The target was a bacterial D-ribose pyranase.

Target sequence: MKKIGVLNQGISEVIAGMGHKDQLVIGDCGLPIPQGIRRIDIALTPGVPGFLETLCVILQELEVESAVIANEMETVSPKMYEGVKELLGAVPIHRCSHEEFKEMNQKAVAVIRTGECTPYANIILNSGVNF

Starting antibody Fv, numbered sequentially along each chain: VH: QVQLVQSGAEVKKPGASVKVSCKASGYTFTKRAMHWVRQAPGQGLEWMGYINLPVGKTKYAQNFQDRVTMTRDTSISTAYMELSRLRSDDTAVYYCARMRTETDDNALYYWGQGTTVTVSS VL: DIVMSQSPSSLSASVGDRVTITCKSSQSLFYKIDQKNELAWYQQKPGKSPKLLIYWADKLESGVPDRFSGSGSGTDFTLTISSLQPEDFATYYCQQYTYIYTFGQGTKLEIK

Backbone model:
């Protein structure tokens, strides 16, 4: 049994296979997931799991060099935005329109669907290298 | 007013370890990251790595990867940098540095006063 | 790792001169989505900690005199001091912060 980190088999598989510049998306329960993109649905019920707690766990195992959020996260969901900044630390956060965000999801290796109900609680994580 | 106050100067022999502390005040400690940067006498700035203060995740510069450990104690708002297997070319001033928490730029705005570490036989 | 190269290594200038310092990165620092360059400029006086002057390549930090400016994009960046003052005697560093952090080797500015 794994001692720490991500226990979810699908997420663990995706992270282990990600290379430099590959993208992993974590989204709220309402985020549309593009056709042909791997859906990892961990939503149990409204609010569970939360977006920030999911992000926190993913960041323990995925080397992230940059992240993308929609502009609307800061303006509509400011507590979520502050939580993202705290978790990312020194990782650069880039912003775009929600429409551009959804277009970028078409390039993702996978989209993790959380139970989060807060609007615009979505992030693209760009994989870095640990060497 | 935000301040980063570092521990005092250290003199070490080759092969020893040094642990430099950096205490933050005037600000919420567990936001963003704490960076460590060193400067050998007469030389430029060299980034050593960071610790993400809320999560505890670290990222180290390649040439320090096997000798450096960065930690923090959130209960006393203090970050630490430990460098092991010291060599004479580790003689430097060691700085802690931090980005602002009220914006999303990652430039290093707050700097400690520096800690001189001298490694001599 | 992204290598940062500054030019010149040192220079001498008189009060009132216009000074330029260049910085080249081995990889682009430009992120197209939000059109930001992840580059900063720092000033360091002898015996002092570095001071942030410019972030995102061209944004002047609060409290920094407007004779300082930053320009450039992608791989080529410039710090300009439009009218040099005696207190500008210092060493200047560029620094990229896209993923890991690396500094240029520094440019020592001496006042004649």
């Amino acid at each position: 049994m794994k001692k720490i980190g991500v226990l979810n088999q699908g997420i663990s598989e995706v992270i282990a296979g990600m290379g430099h510049k590959d993208q992993l998306v974590i989204g709220d329960c309402g985020l549309p997931i593009p056709q042909g993109i791997r859906r990892i649905d961990i939503a149990l019920t409204p609010g569970v799991p939360g977006f920030l707690e999911t992000l926190c766990v993913i960041l323990q195992e995925l080397e992230v060099e940059s992240a993308v959020i929609a502009n609307e996260m800061e303006t509509v969901s400011p507590k979520m935005y502050e939580g993202v900044k705290e978790l990312l630390g020194a990782v650069p956060i880039h912003r775009c329109s929600h429409e551009e965000f959804k277009e970028m999801n078409q390039k993702a290796v996978a989209v993790i669907r959380t139970g989060e109900c807060t609007p615009y609680a979505n992030i693209i994580l760009n994989s870095g290298v640990n060497f | 007013q935000v301040q980063l106050v570092q521990s005092g100067a250290e003199v070490k022999k080759p092969g020893a370890s040094v642990k430099v502390s950096c205490k933050a005040s005037g600000y919420t400690f567990t936001k963003r990251a704490m960076h460590w940067v060193r400067q050998a006498p007469g030389q430029g700035l060299e980034w050593m790595g960071y610790i993400n203060l809320p999560v505890g995740k670290t990222k180290y510069a390649q040439n320090f990867q096997d000798r450096v450990t960065m930690t923090r104690d959130t209960s006393i708002s203090t970050a630490y940098m430990e460098l092991s297997r010291l060599r004479s070319d580790d003689t430097a001033v060691y700085y802690c540095a931090r980005m602002r928490t009220e914006t999303d730029d990652n430039a290093l705005y707050y700097w400690g006063q520096g800690t001189t570490v001298t490694v001599s036989s | 790792d992204i290598v940062m190269s500054q030019s010149p290594s040192s220079l001498s200038a008189s009060v009132g001169d216009r000074v330029t310092i260049t910085c080249k990165s081995s990889q682009s620092l430009f992120y197209k989505i939000d059109q930001k360059n992840e580059l900063a400029w720092y000033q360091q006086k002898p015996g002092k900690s570095p001071k942030l002057l410019i972030y995102w390549a061209d944004k002047l930090e609060s409290g920094v005199p407007d004779r300082f400016s930053g320009s450039g994009s992608g791989t080529d960046f410039t710090l300009t001091i439009s009218s040099l003052q005696p207190e500008d005697f210092a060493t200047y560093y560029c620094q990229q912060y896209t993923y890991i952090y690396t500094f240029g080797q520094g440019t020592k500015l001496e006042i004649k």

All structures and binding effects described here came from computation, not from measurement.

The first round changed heavy glutamate 102 to aspartate, in CDR-H3, where the glutamate only grazed target Lys85. The swap was predicted to leave binding about the same, so the starting design remained the baseline, the best design so far. The shorter aspartate made no lasting contact, suggesting that neither acid contributed much.

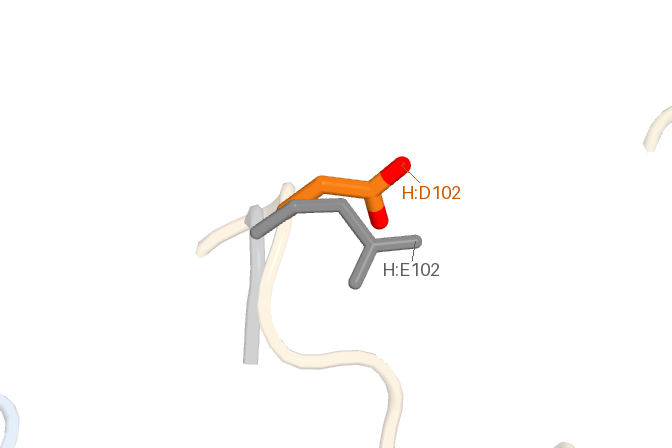
Heavy glutamate 102 to aspartate, with the old side chain gray and the new one orange; target residues, blue when drawn, are too distant to appear. Dashes in these pictures mark polar contacts in a single prediction; the discussion ignores those that don't recur across predictions.

Round two changed heavy alanine 33 to methionine. This CDR-H1 alanine rested against Gly89 and Ala90 in a target loop. Methionine was predicted to impair binding severely and was dropped. The complex could no longer be modelled reliably, probably because a space suited to a methyl group could not hold a long side chain.

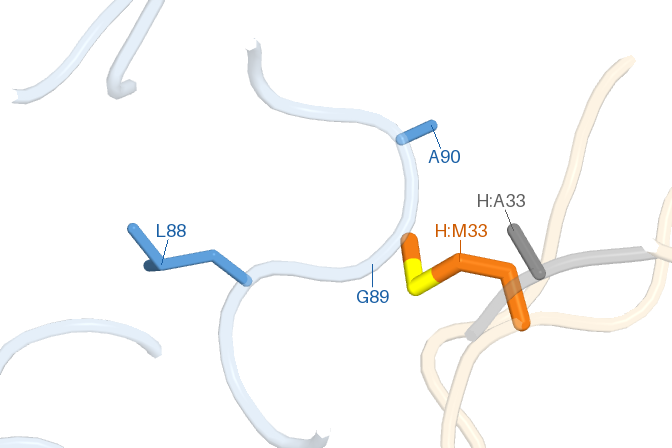
Heavy alanine 33 to methionine, beside target Leu88, Gly89 and Ala90.

At the same contact with target Gly89 and Ala90, round three changed heavy alanine 33 to asparagine. This too was predicted to impair binding greatly, and the baseline stood. No dependable binding arrangement emerged. Although smaller than methionine and polar, asparagine probably still took up too much room.

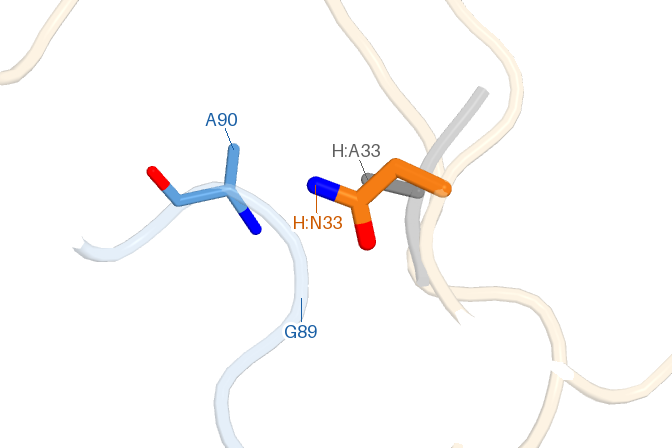
Heavy alanine 33 to asparagine, beside target Gly89 and Ala90.

Round four changed light threonine 98 to phenylalanine, at a CDR-L3 position that brushed target Glu65 and Pro92. Predicted binding hardly moved, and threonine stayed. The ring only skimmed Pro92, while contacts elsewhere were both gained and lost. It apparently found little surface to bury.

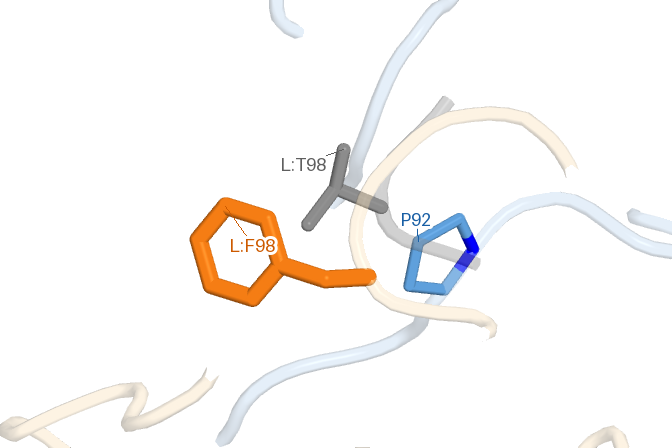
Light threonine 98 to phenylalanine, near target Pro92.

Next door, round five changed light tyrosine 99 to lysine. The tyrosine hydrogen-bonded to target Glu63 and lay against Val64 and Glu65. The swap was predicted to have little effect on binding and was not kept. Despite the nearby acids, lysine found no steady partner, and several heavy-chain contacts shifted. The tyrosine's contacts therefore seemed dispensable.

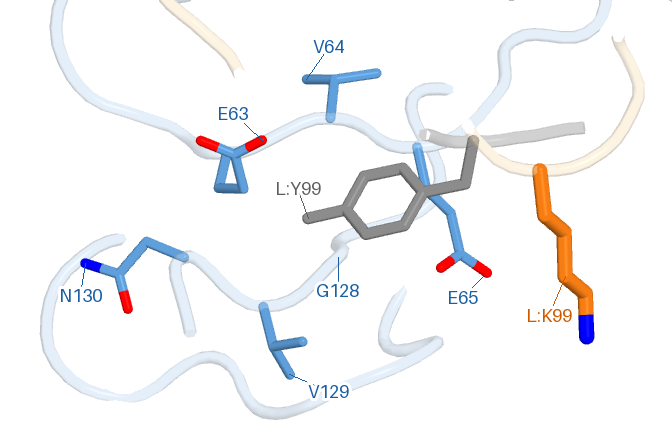
Light tyrosine 99 to lysine, with target Glu63 to Glu65 and Gly128 to Asn130.

In round six the swap was light glutamine 35 to lysine, at a CDR-L1 position with no sustained target contact. Binding was predicted to be essentially unchanged, leaving the baseline in place. Lysine did not engage the target either, so its charge was probably too remote to matter.

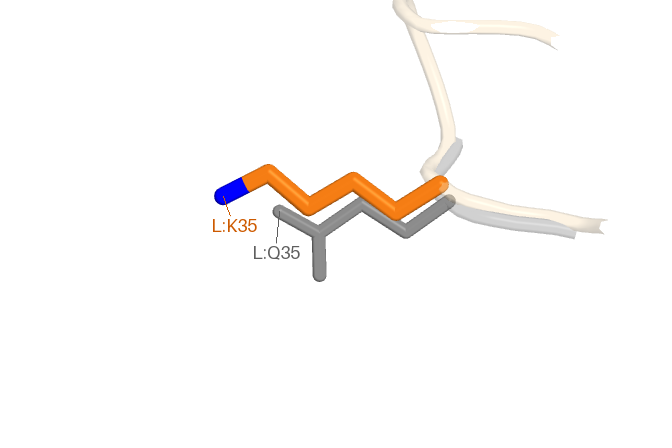
Light glutamine 35 to lysine, with no target residue near enough to draw.

Round seven changed heavy asparagine 52 to histidine. In CDR-H2, the asparagine hydrogen-bonded to the backbone of target Leu87. Histidine was predicted to impair binding sharply and was set aside. The antibody could not be placed with confidence, perhaps because the bulkier ring could not reproduce the amide's bond in the space available.

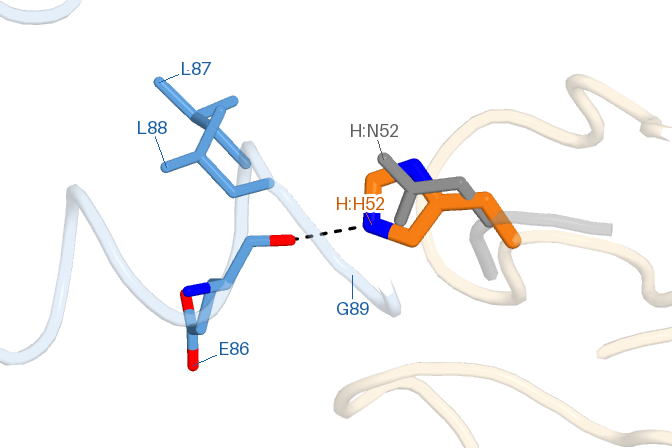
Heavy asparagine 52 to histidine, with target Glu86 to Gly89.

Round eight changed light aspartate 34 to lysine. This CDR-L1 aspartate lay against target His94 and hydrogen-bonded to it. The charge reversal was predicted to impair binding heavily, so aspartate stayed. With no trustworthy model of the new complex, the cause was uncertain. Lysine could not accept a hydrogen bond as aspartate could, and nearby target Arg95 may have repelled it.

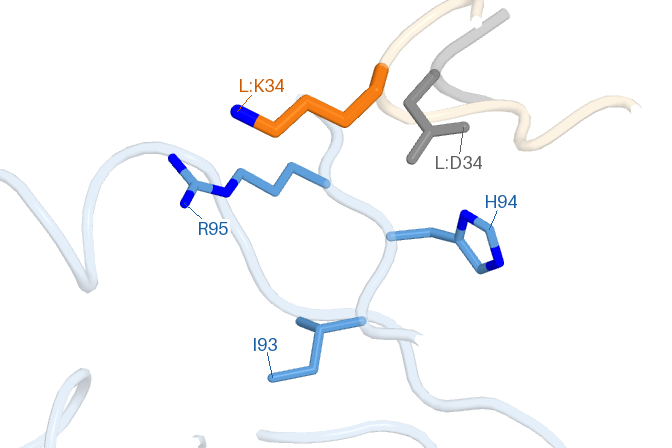
Light aspartate 34 to lysine, overlaid on the baseline pose, with target Ile93, His94 and Arg95.

Round nine returned to the bond with the target's Leu87 backbone, changing heavy asparagine 52 to aspartate. The swap was predicted to impair binding severely and was discarded. Again the binding arrangement was unresolved. Aspartate matched asparagine in size but lacked its hydrogen-bond donor and added a charge. Together with histidine, it suggested that the position needed both a compact shape and a neutral donor.

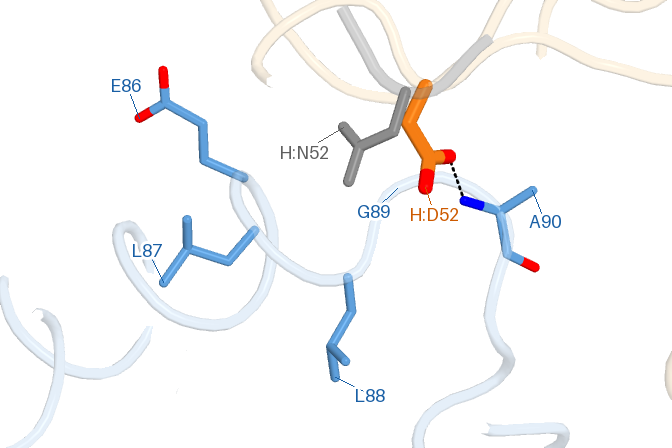
Heavy asparagine 52 to aspartate, with target Glu86 to Ala90.

Round ten changed heavy valine 55 to isoleucine, in CDR-H2, where valine scarcely reached target Cys56 and Leu87. This swap was predicted to improve binding greatly, and the variant became the baseline. Isoleucine settled against Leu59 and Gln60 on a target helix. Heavy Arg32 also gained a backbone-to-backbone hydrogen bond with target Glu86, and heavy Pro54 shifted its packing from target Glu86 to Leu87. One extra carbon probably let the hydrophobic side chain close a gap.

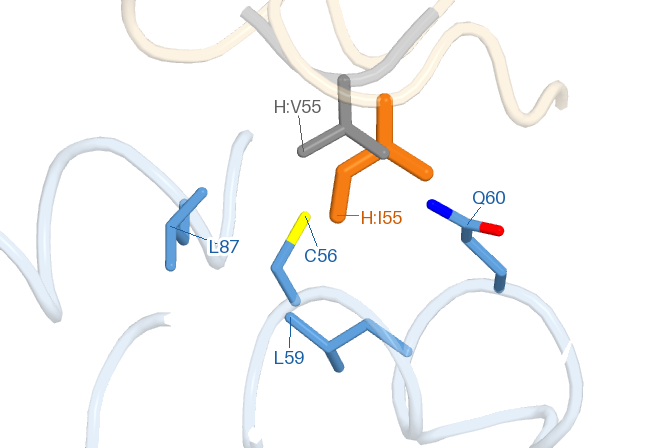
Heavy valine 55 to isoleucine, with target Cys56, Leu59, Gln60 and Leu87.

On that baseline, round eleven changed light tyrosine 99 to histidine. Here the tyrosine touched target Val64 and Glu65 and hydrogen-bonded to the Val129 backbone. Little changed in predicted binding, and tyrosine was retained. Histidine kept only the Glu65 contact, again suggesting that this position bore little of the load.

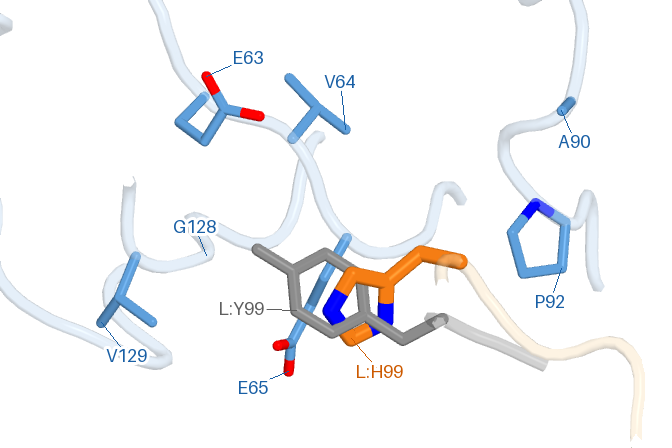
Light tyrosine 99 to histidine, with target residues including Glu63, Val64, Glu65 and Val129.

Round twelve changed heavy methionine 99 to glutamine. The CDR-H3 methionine leaned on target Ala90. Glutamine was predicted to improve binding and joined heavy Ile55 in the baseline. It formed a hydrogen bond to the backbone of target Gly89. With similar reach but a polar tip, it probably satisfied a backbone group that methionine could not.

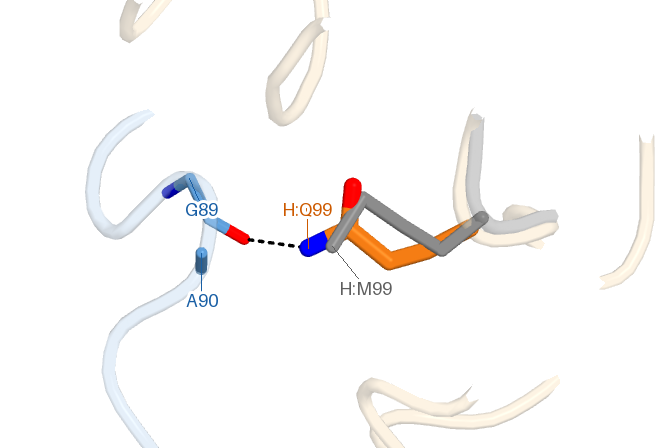
Heavy methionine 99 to glutamine, beside target Gly89 and Ala90.

Round thirteen changed heavy proline 54 to alanine, in CDR-H2, where the proline now contacted target Glu86 and Leu87. The smaller residue was predicted to improve binding and was carried forward. Alanine kept the Glu86 contact. Heavy Thr30 gained a hydrogen bond to target Glu86, the backbone of heavy Thr103 gained one to target Lys85, and heavy Ala33 gained packing against target Ala90. Heavy Lys31 lost its packing against Glu86, and heavy Arg32 its backbone bond there. Removing the rigid ring may have let the neighbouring loops settle more favorably.

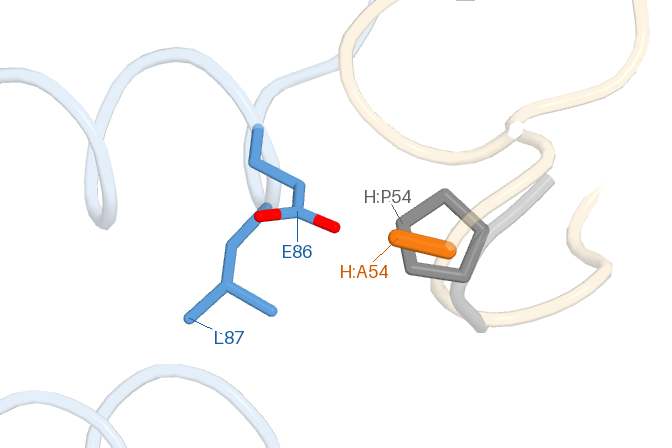
Heavy proline 54 to alanine, beside target Glu86 and Leu87.

Round fourteen changed heavy alanine 33 to lysine, where alanine still sat against target Gly89 and Ala90. Lysine was predicted to impair binding drastically, and the baseline held. No reliable complex emerged. Hydrophobic, polar and charged replacements had now fared alike, pointing to size as the likely problem.

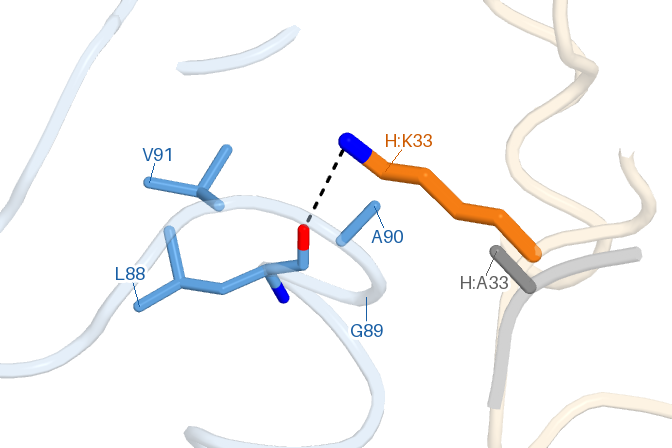
Heavy alanine 33 to lysine, with target Leu88 to Val91.

Round fifteen changed heavy lysine 31 to isoleucine. This CDR-H1 lysine made only glancing contact with target Lys85 and Glu86. The swap was predicted to impair binding greatly and was not adopted. Isoleucine pressed against Glu86, but heavy Arg32 and Thr103 lost contacts with target Lys85, and heavy Asp104 lost its packing against target Tyr81. Lysine's charge may have complemented target Glu82 and Glu86 from a distance, or the branched replacement may have displaced the loops.

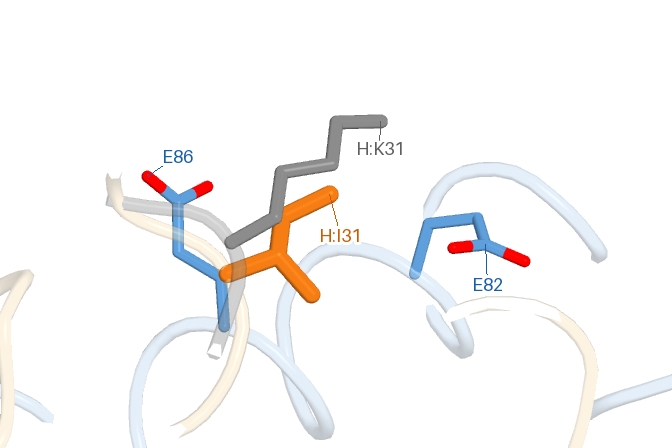
Heavy lysine 31 to isoleucine, near target Glu82 and Glu86.

The best design overall combined three heavy-chain swaps: valine 55 to isoleucine, methionine 99 to glutamine and proline 54 to alanine. Together they were predicted to improve binding greatly over the start, with a confidently modelled interface.

Final design: VH: QVQLVQSGAEVKKPGASVKVSCKASGYTFTKRAMHWVRQAPGQGLEWMGYINLAIGKTKYAQNFQDRVTMTRDTSISTAYMELSRLRSDDTAVYYCARQRTETDDNALYYWGQGTTVTVSS VL: DIVMSQSPSSLSASVGDRVTITCKSSQSLFYKIDQKNELAWYQQKPGKSPKLLIYWADKLESGVPDRFSGSGSGTDFTLTISSLQPEDFATYYCQQYTYIYTFGQGTKLEIK

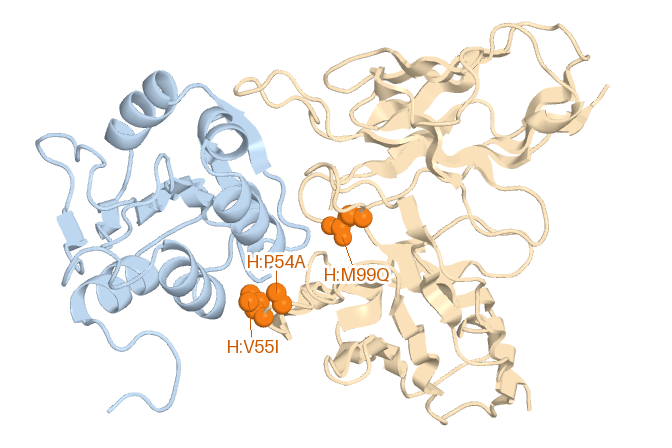
The whole final complex, with the target pale blue, the binder pale orange and the side chains that differ from the start as orange spheres.

The predictions favored a binder that fitted closely around target Lys85 to Ala90 and hydrogen-bonded to the backbone there. On the heavy chain, that meant a tiny alanine at 33, neutral amides at Asn52 and Gln99, alanine over proline at 54, and isoleucine at 55 to reach target Leu59. On the light chain, they favored aspartate at 34 against target His94. Salt bridges from heavy Lys57 and Lys59 to target Glu63, and from heavy Asp104 to target Arg95, also featured in the model, though no swap tested them.

The predictions disfavored larger residues at heavy 33, histidine or aspartate at heavy 52, lysine at light 34, and isoleucine in place of heavy Lys31, even though that lysine hardly met the target. Heavy 102 and light 35, 98 and 99 tolerated the swaps tried but offered no predicted gain.